Designing a minibinder for a ribbon-helix-helix protein

The surface this binder covers is a largely helical face of a ribbon-helix-helix domain-containing protein from Pseudomonadota, where hydrophobic side chains lie among glutamates, lysines and histidines. The binder is a helical miniprotein of 77 residues. Every structure described here, and every gain, loss or neutral effect, is a computational estimate rather than a measurement.

Target sequence: MCRLFAHQPQRDYESQTRSLRIGGHSTSIRLEMAFWDTLEEIAAKEGMSLAKFVTTLYAEVLDHHGEVKNFASLLRCSCLIYRAKATAALPDFTAAAIMDAAE

Starting binder sequence: SEAESEFLRFLKTLFERMSGDPERSARVLRLIAEGREEEADRLFREVYERTPRPNRLVVFLAFILMKIIHRRRRERQ

Predicted complex (target, then binder):
Amino acid sequence: MCRLFAHQPQRDYESQTRSLRIGGHSTSIRLEMAFWDTLEEIAAKEGMSLAKFVTTLYAEVLDHHGEVKNFASLLRCSCLIYRAKATAALPDFTAAAIMDAAE
Amino acid sequence: SEAESEFLRFLKTLFERMSGDPERSARVLRLIAEGREEEADRLFREVYERTPRPNRLVVFLAFILMKIIHRRRRERQ
């Protein structure tokens, strides 16, 4: 029996580089597949293509800061924010109560 | 505007809770919802400067994401 499965990296940890056209320039972004999957989910829920969502986010960061540094990190943080909403079952029921009290 | 997504509602709560200026934050949210993005950008700069430093990244991303979502929804109307 081959032990290759025990030593293979999981797909979620594998990185993929994707290129985007922003203002006529090619920008390459390397993210772990779990984050690409999450970004696709965010974009799909808002009726946007992944490319449109990511390039729009890039443009907004550039407009606000005058430059874009660590864009991969911003994308990862956006994914964490998105996933946090799905797991906002904090030990304290406060998150749900806060949303009710906001009425 | 009718079916506000769970994500958009979460972003609004996060923005208001993590900023250091609840009154200006509420105004920013109204401006975004009304499509007044340039006014929202200007007021957001004030909110950002008053936001505790550990919270600034989250507040910034919430602001940007809310703008993107609202802009997309206006395009569909």
């Amino acid at each position: 029996m081959c032990r290759l499965f025990a030593h293979q990296p999981q797909r979620d940890y594998e990185s993929q580089t994707r290129s985007l056209r922003i203002g006529g320039h090619s920008t390459s972004i390397r993210l772990e597949m779990a984050f690409w999957d999450t970004l696709e989910e965010i974009a799909a829920k808002e009726g946007m293509s992944l490319a449109k969502f990511v390039t729009t986010l890039y443009a907004e960061v550039l407009d606000h800061h005058g430059e874009v540094k660590n864009f991969a990190s911003l994308l990862r943080c956006s994914c964490l924010i998105y996933r946090a909403k799905a797991t906002a079952a904090l030990p304290d029921f406060t998150a749900a109560a806060i949303m009710d009290a906001a009425e | 505007s009718e079916a506000e997504s769970e994500f958009l509602r979460f972003l609004k709560t996060l923005f208001e809770r993590m900023s250091g200026d609840p009154e200006r934050s509420a105004r920013v949210l109204r401006l975004i919802a009304e499509g007044r993005e340039e006014e929202a950008d200007r007021l957001f700069r004030e909110v950002y400067e008053r936001t505790p430093r550990p919270n600034r990244l989250v507040v910034f991303l919430a602001f940007i994401l809310m703008k993107i979502i609202h802009r997309r929804r206006r395009e569909r109307q």

At the start, the binder's fourth helix lays L61, I64, L65 and I68 along target F53, L57, C77 and I81, while its first helix brings F7 and F10 to the region around target K85. Binder K67 and R71 form salt bridges with target E60, and binder R73 forms one with target E46. Each design mutates the incumbent, the best binder so far, and is compared with it. Mutations always refer to binder residues.

F60->Y is predicted to be harmful. The phenylalanine rests against target V61, H64 and H65, and with tyrosine the model cannot place the binder reliably. Since the only addition is a hydroxyl, this site may lack the room or the hydrogen-bond partner to accept one. The starting design remains the incumbent.

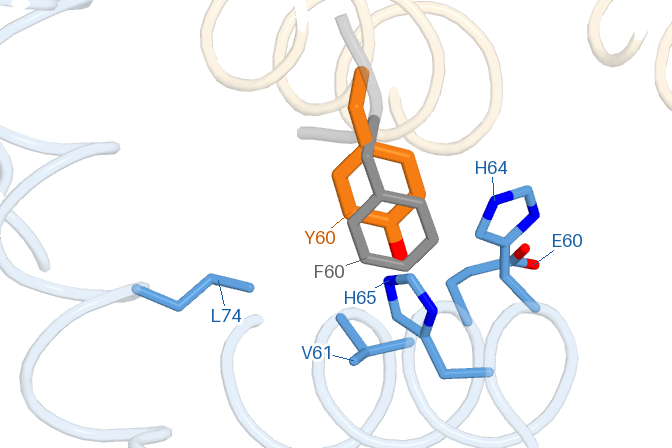
F60->Y near target V61, H64 and H65, with the old side chain in gray, the new one in orange and target residues in blue. These views use one predicted model apiece and draw its polar contacts as dashes; only those that persist from model to model count as bonds in the text.

R72->N is predicted to be very helpful. Arginine hydrogen-bonds to the backbone of target E46 and G47 and lies against M48. Asparagine keeps the E46 and M48 contacts and trades the G47 bond for one to target K52. Binder E75 also gains a salt bridge with K52, and binder S5 a hydrogen bond to E46, although binder I68 leaves target F53. A short, neutral amide plausibly suits the neighborhood of a lysine better than another positive charge does. This becomes the incumbent.

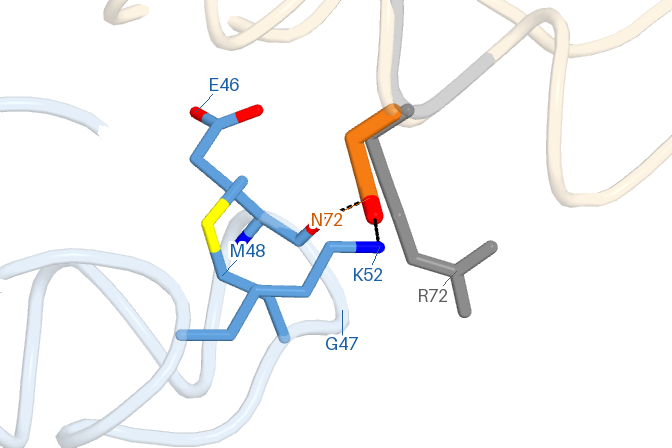
R72->N beside target E46, G47, M48 and K52.

The combination F10->L/V58->Y/K67->R is predicted to be very harmful. In the incumbent, F10 covers target I81, A84 and K85, V58 grazes I81, and K67 bonds with target E60 and H64. The variant has no dependable placement, so its contacts cannot be read and no single mutation can be blamed.

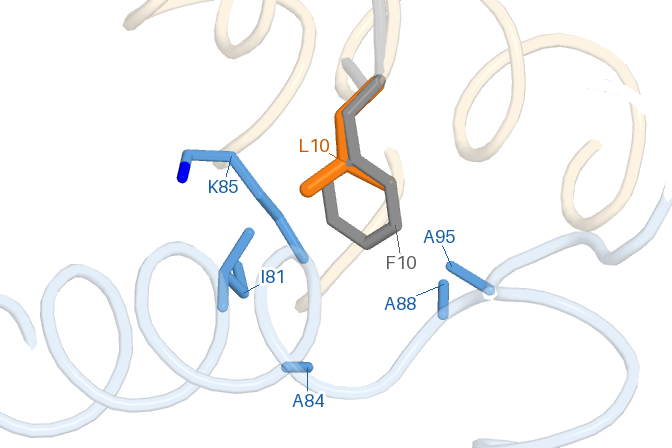
F10->L near target I81, A84 and K85, with the variant laid onto the earlier design's pose.

F10->S/V58->I/I64->V is predicted to be helpful. Serine gives up the ring's broad contact and only brushes target K85. Isoleucine at 58 now sits against target I81, while valine at 64 keeps E60 but loses L57 and H64. The binder shifts, bringing its L14 to I81, its L65 to L57 and its N72 to the G47 backbone. Smaller side chains may let the helices settle differently, though the credit belongs to the set. All three mutations carry forward.

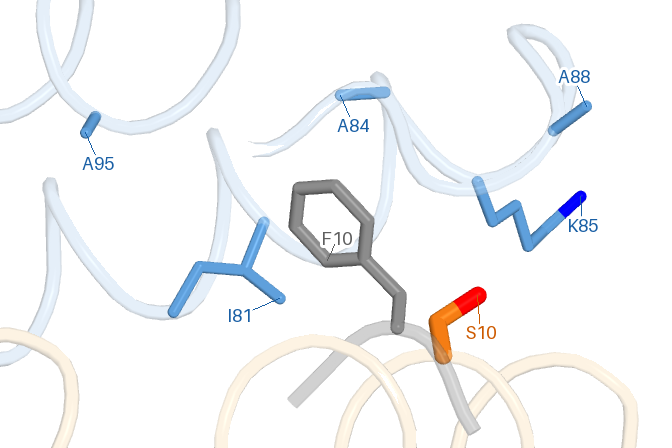
F10->S with target I81, A84 and K85.

With L14->F/L61->E/I69->R, the change is predicted to be strongly harmful. The original residues touch target I81, C77 and E46, respectively, and the variant cannot be positioned with confidence. Burying a glutamate in the hydrophobic patch at C77 is a likely cost, but it is not tested alone.

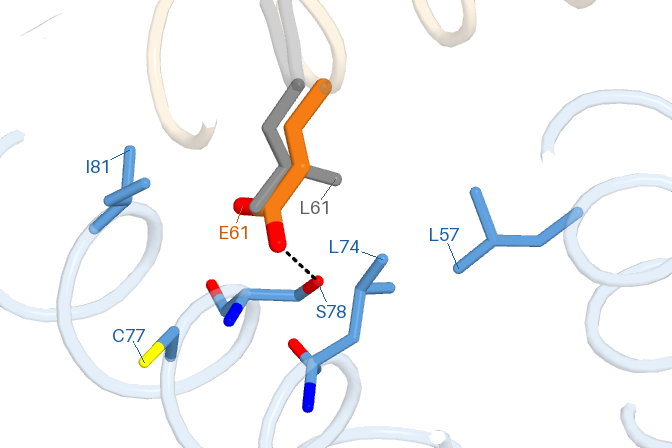
L61->E among target L57, L74, C77, S78 and I81.

S5->F/L14->K/R17->Q is predicted to be harmful. The binder loses the S5 hydrogen bond to target E46, the L14 contact with I81 and the light touch of R17 on L90, and none of the replacements finds a lasting partner. Binder L65 also leaves target L57. Removing both a polar anchor and a hydrophobic contact could account for the decline.

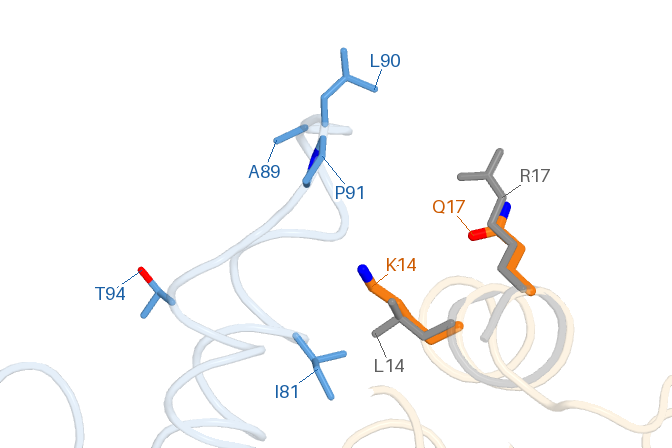
L14->K and R17->Q near target I81, L90 and P91.

Next, D41->F/I69->P/N72->S is predicted to be severely harmful. It replaces the aspartate that hydrogen-bonds to target H64, the isoleucine against E46 and the asparagine that links E46, G47 and K52. No reliable complex emerges. Proline lacks the backbone NH that a helix needs and could distort the fourth helix, although either other mutation may contribute.

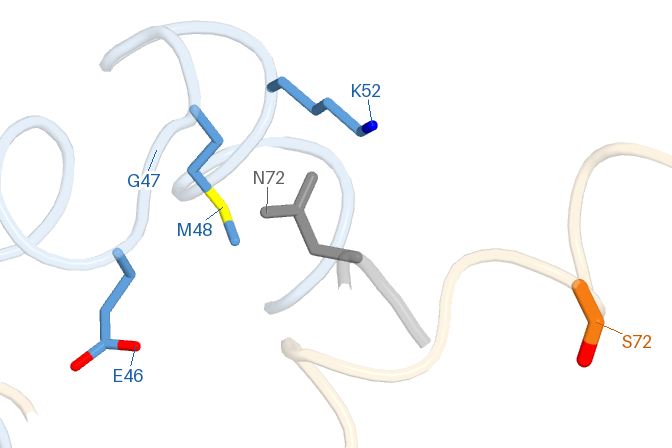
N72->S near target E46, G47, M48 and K52, with the variant laid onto the earlier design's pose.

F44->Y is predicted to be harmless, with no clear benefit. Phenylalanine has no persistent target contact in the incumbent, whereas tyrosine reaches target H64. Binder S10 and L61 also gain contacts with target K85 and L74. Added contacts need not improve a design, and the incumbent stays.

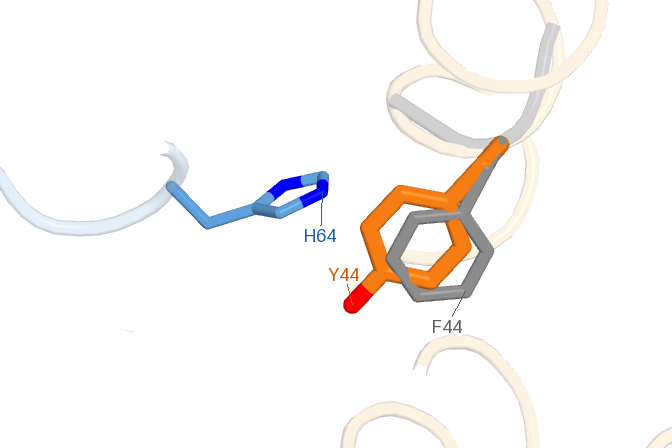
F44->Y beside target H64.

The mutations E6->Q/L11->M/M18->L are together predicted to be harmful. Glutamine still touches target K85 but cannot make the glutamate's salt bridge. Position 11 only skims target I81 with either residue, and leucine at 18 loses the methionine's contact with A95. Binder N72 also loses its bonds to G47 and K52, so the cost may arise partly away from the mutated sites.

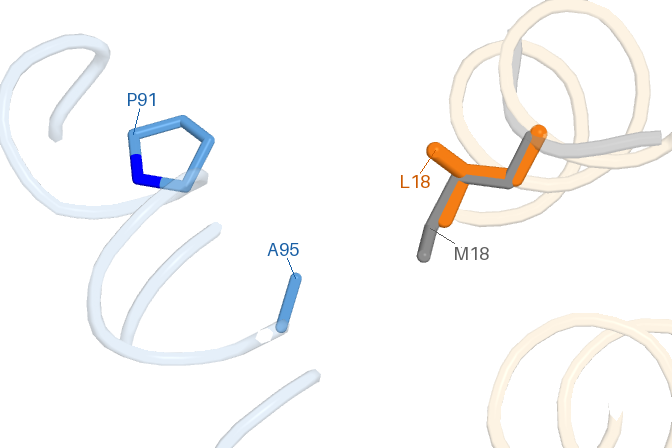
M18->L near target P91 and A95.

On its own, R17->Y is predicted to be harmful. Arginine makes only a glancing contact with target L90, and tyrosine makes no consistent one. So small a difference in contacts does little to explain the result.

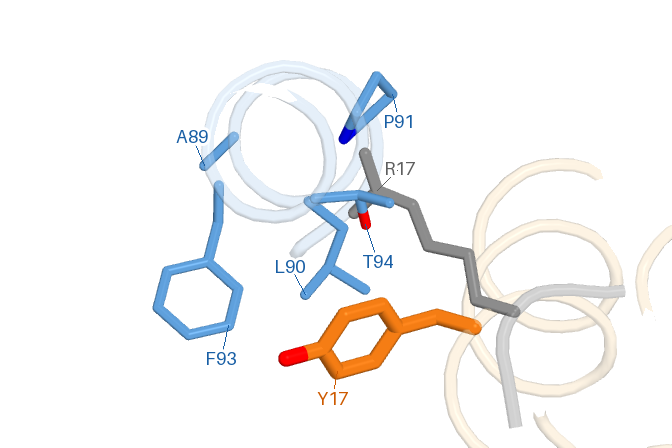
R17->Y near target A89, L90 and P91.

S10->M is predicted to be harmful. Methionine lies against target I81 and K85, where serine scarcely reaches K85. However, binder L14 loses I81, binder L65 loses L57, and binder D41 ends up near the like charge of target E60. The L14 and L65 contacts first appeared when position 10 became small, which suggests that bulk here works against that arrangement.

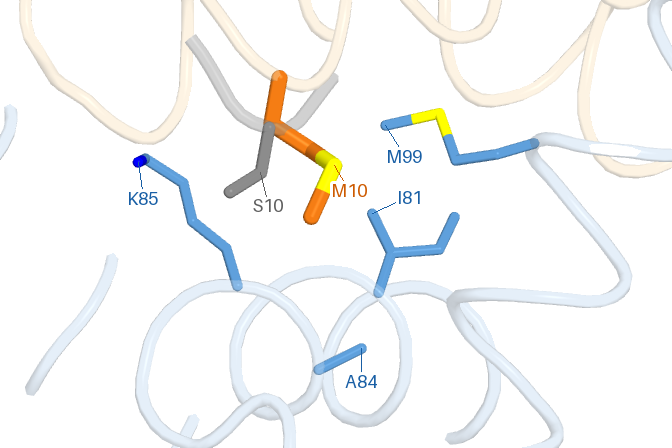
S10->M with target I81, A84 and K85.

The pair D41->L/K67->I is predicted to be very harmful. It removes a hydrogen bond to target H64 and a salt bridge to target E60, and the model finds no convincing way to seat the variant. Hydrophobic side chains probably serve this polar stretch poorly, though the two effects cannot be separated.

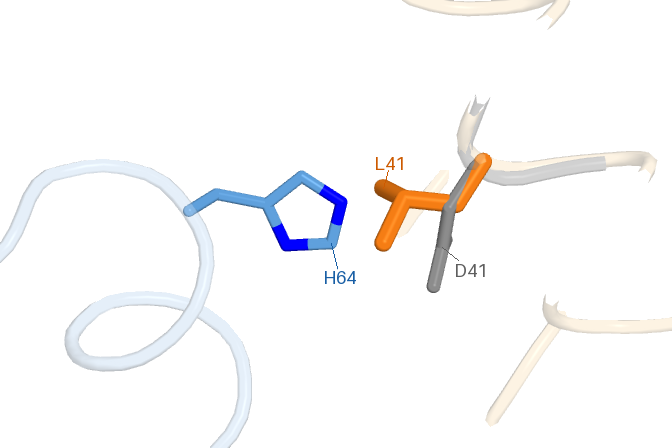
D41->L beside target H64, with the variant laid onto the earlier design's pose.

E6->D is predicted to be harmless, leaving the design about level. The shorter aspartate touches target K85 without forming the salt bridge, while binder S10 and L61 gain contacts with K85 and S78. That bridge appears dispensable in this setting. The incumbent keeps E6.

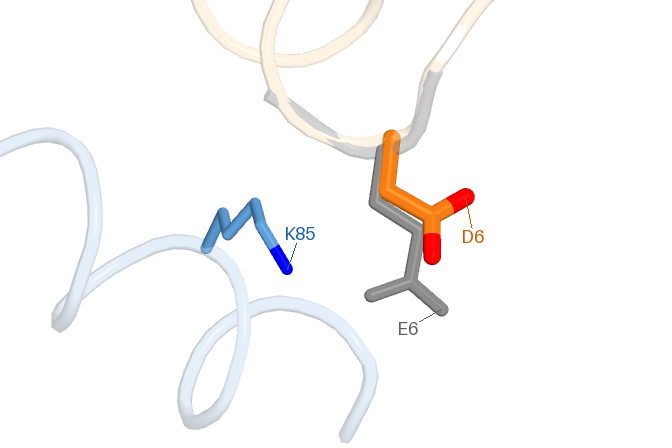
E6->D beside target K85.

M18->E/P54->R is predicted to be helpful. Methionine had rested on target A95 and proline had brushed M99, yet neither new residue holds a target contact. Instead, binder S10 settles against K85 and binder I58 gains L90. The benefit may be indirect, perhaps from charged residues suiting exposed positions or from an adjustment of the fourth helix. Both mutations enter the incumbent.

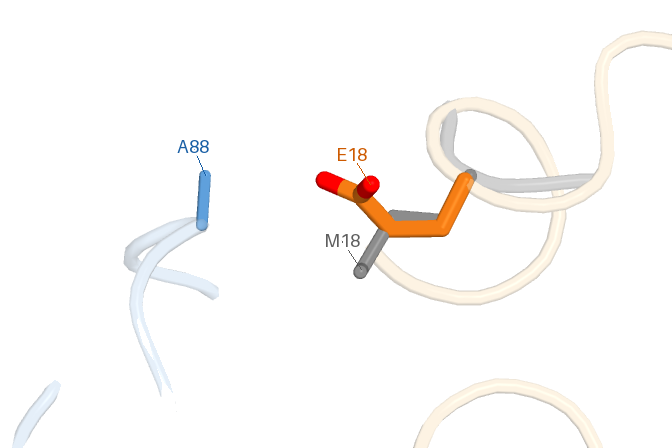
M18->E near target A88, with the old binder laid onto the new pose.

In this new background, F44->Y is predicted to be harmless, bringing no net change. Tyrosine again reaches target H64 where phenylalanine has no stable contact, but binder S10 loses K85 and binder R73 loses its salt bridge with E46. The gain and losses may offset each other, and F44 stays.

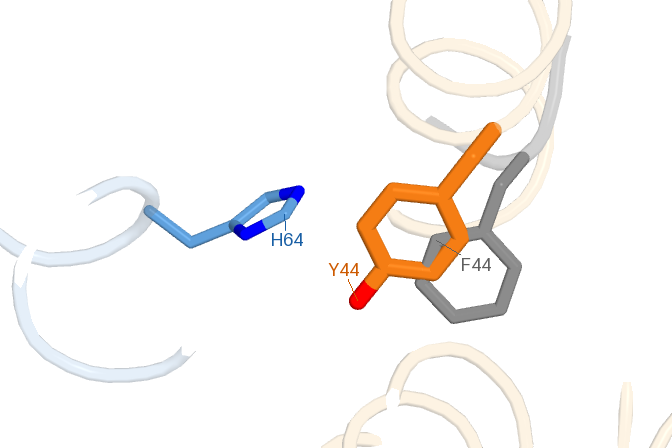
F44->Y with target H64.

S10->E/Y48->F/I69->Y is predicted to be strongly harmful. In the incumbent, S10 fits against target K85 and A86, I69 lies against E46, and Y48 has no regular target partner. The variant's placement is too uncertain to interpret. Crowding at 10 or 69 is possible, as is an effect of Y48->F within the binder.

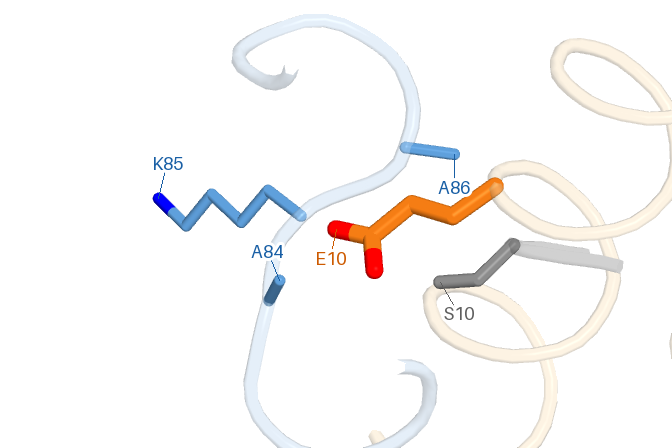
S10->E near target A84, K85 and A86.

R30->Q/F44->Y is predicted to be harmless, and no more than that. Position 30 stays clear of the target with either residue, and tyrosine once more adds a contact with target H64. As before, that contact brings no evident advantage, so the incumbent is retained.

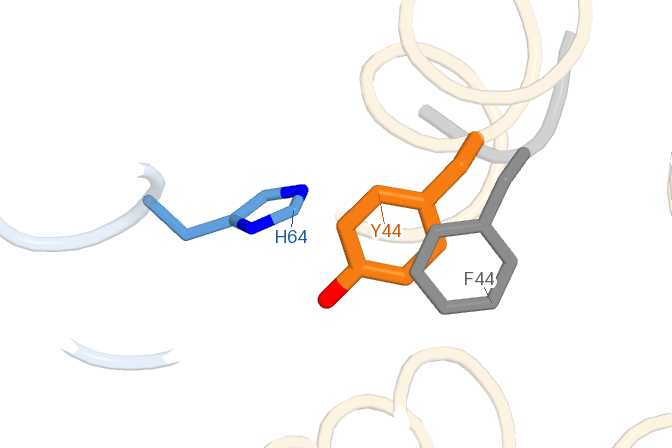
F44->Y next to target H64.

The best design overall carries F10->S/M18->E/P54->R/V58->I/I64->V/R72->N. It is predicted to be far better than the start, and its interface is modelled with confidence.

Final binder sequence: SEAESEFLRSLKTLFERESGDPERSARVLRLIAEGREEEADRLFREVYERTPRRNRLIVFLAFVLMKIIHRNRRERQ

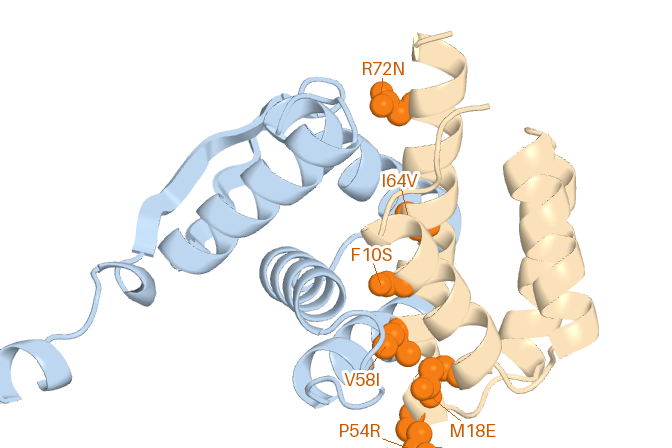
The whole final complex, with the target in pale blue, the binder in pale orange and side chains that differ from the start as orange spheres.

For this target, the predictions favor a hydrophobic center with well-matched polar edges. Binder F7, L14, I58 and L61 surround target I81, while binder L65 and I68 cover the patch formed by target M48, F53 and L57. Binder F60 meets target V61, H64 and H65, where phenylalanine is preferred to tyrosine. At the edges, positive K67 and R71 on the binder pair with target E60, R73 pairs with target E46, and E75 with target K52. The clearest single gain comes from a neutral amide at binder position 72, bonding to K52 and the nearby backbone.

The predictions also favor a small serine at binder position 10 over methionine, and arginine at 17 over tyrosine, while position 44 accepts phenylalanine or tyrosine. Less certainly, since these mutations come only in groups, they argue against charges at 14 or 61, hydrophobic replacements at 41 and 67, and exchanging I69 for proline, arginine or tyrosine.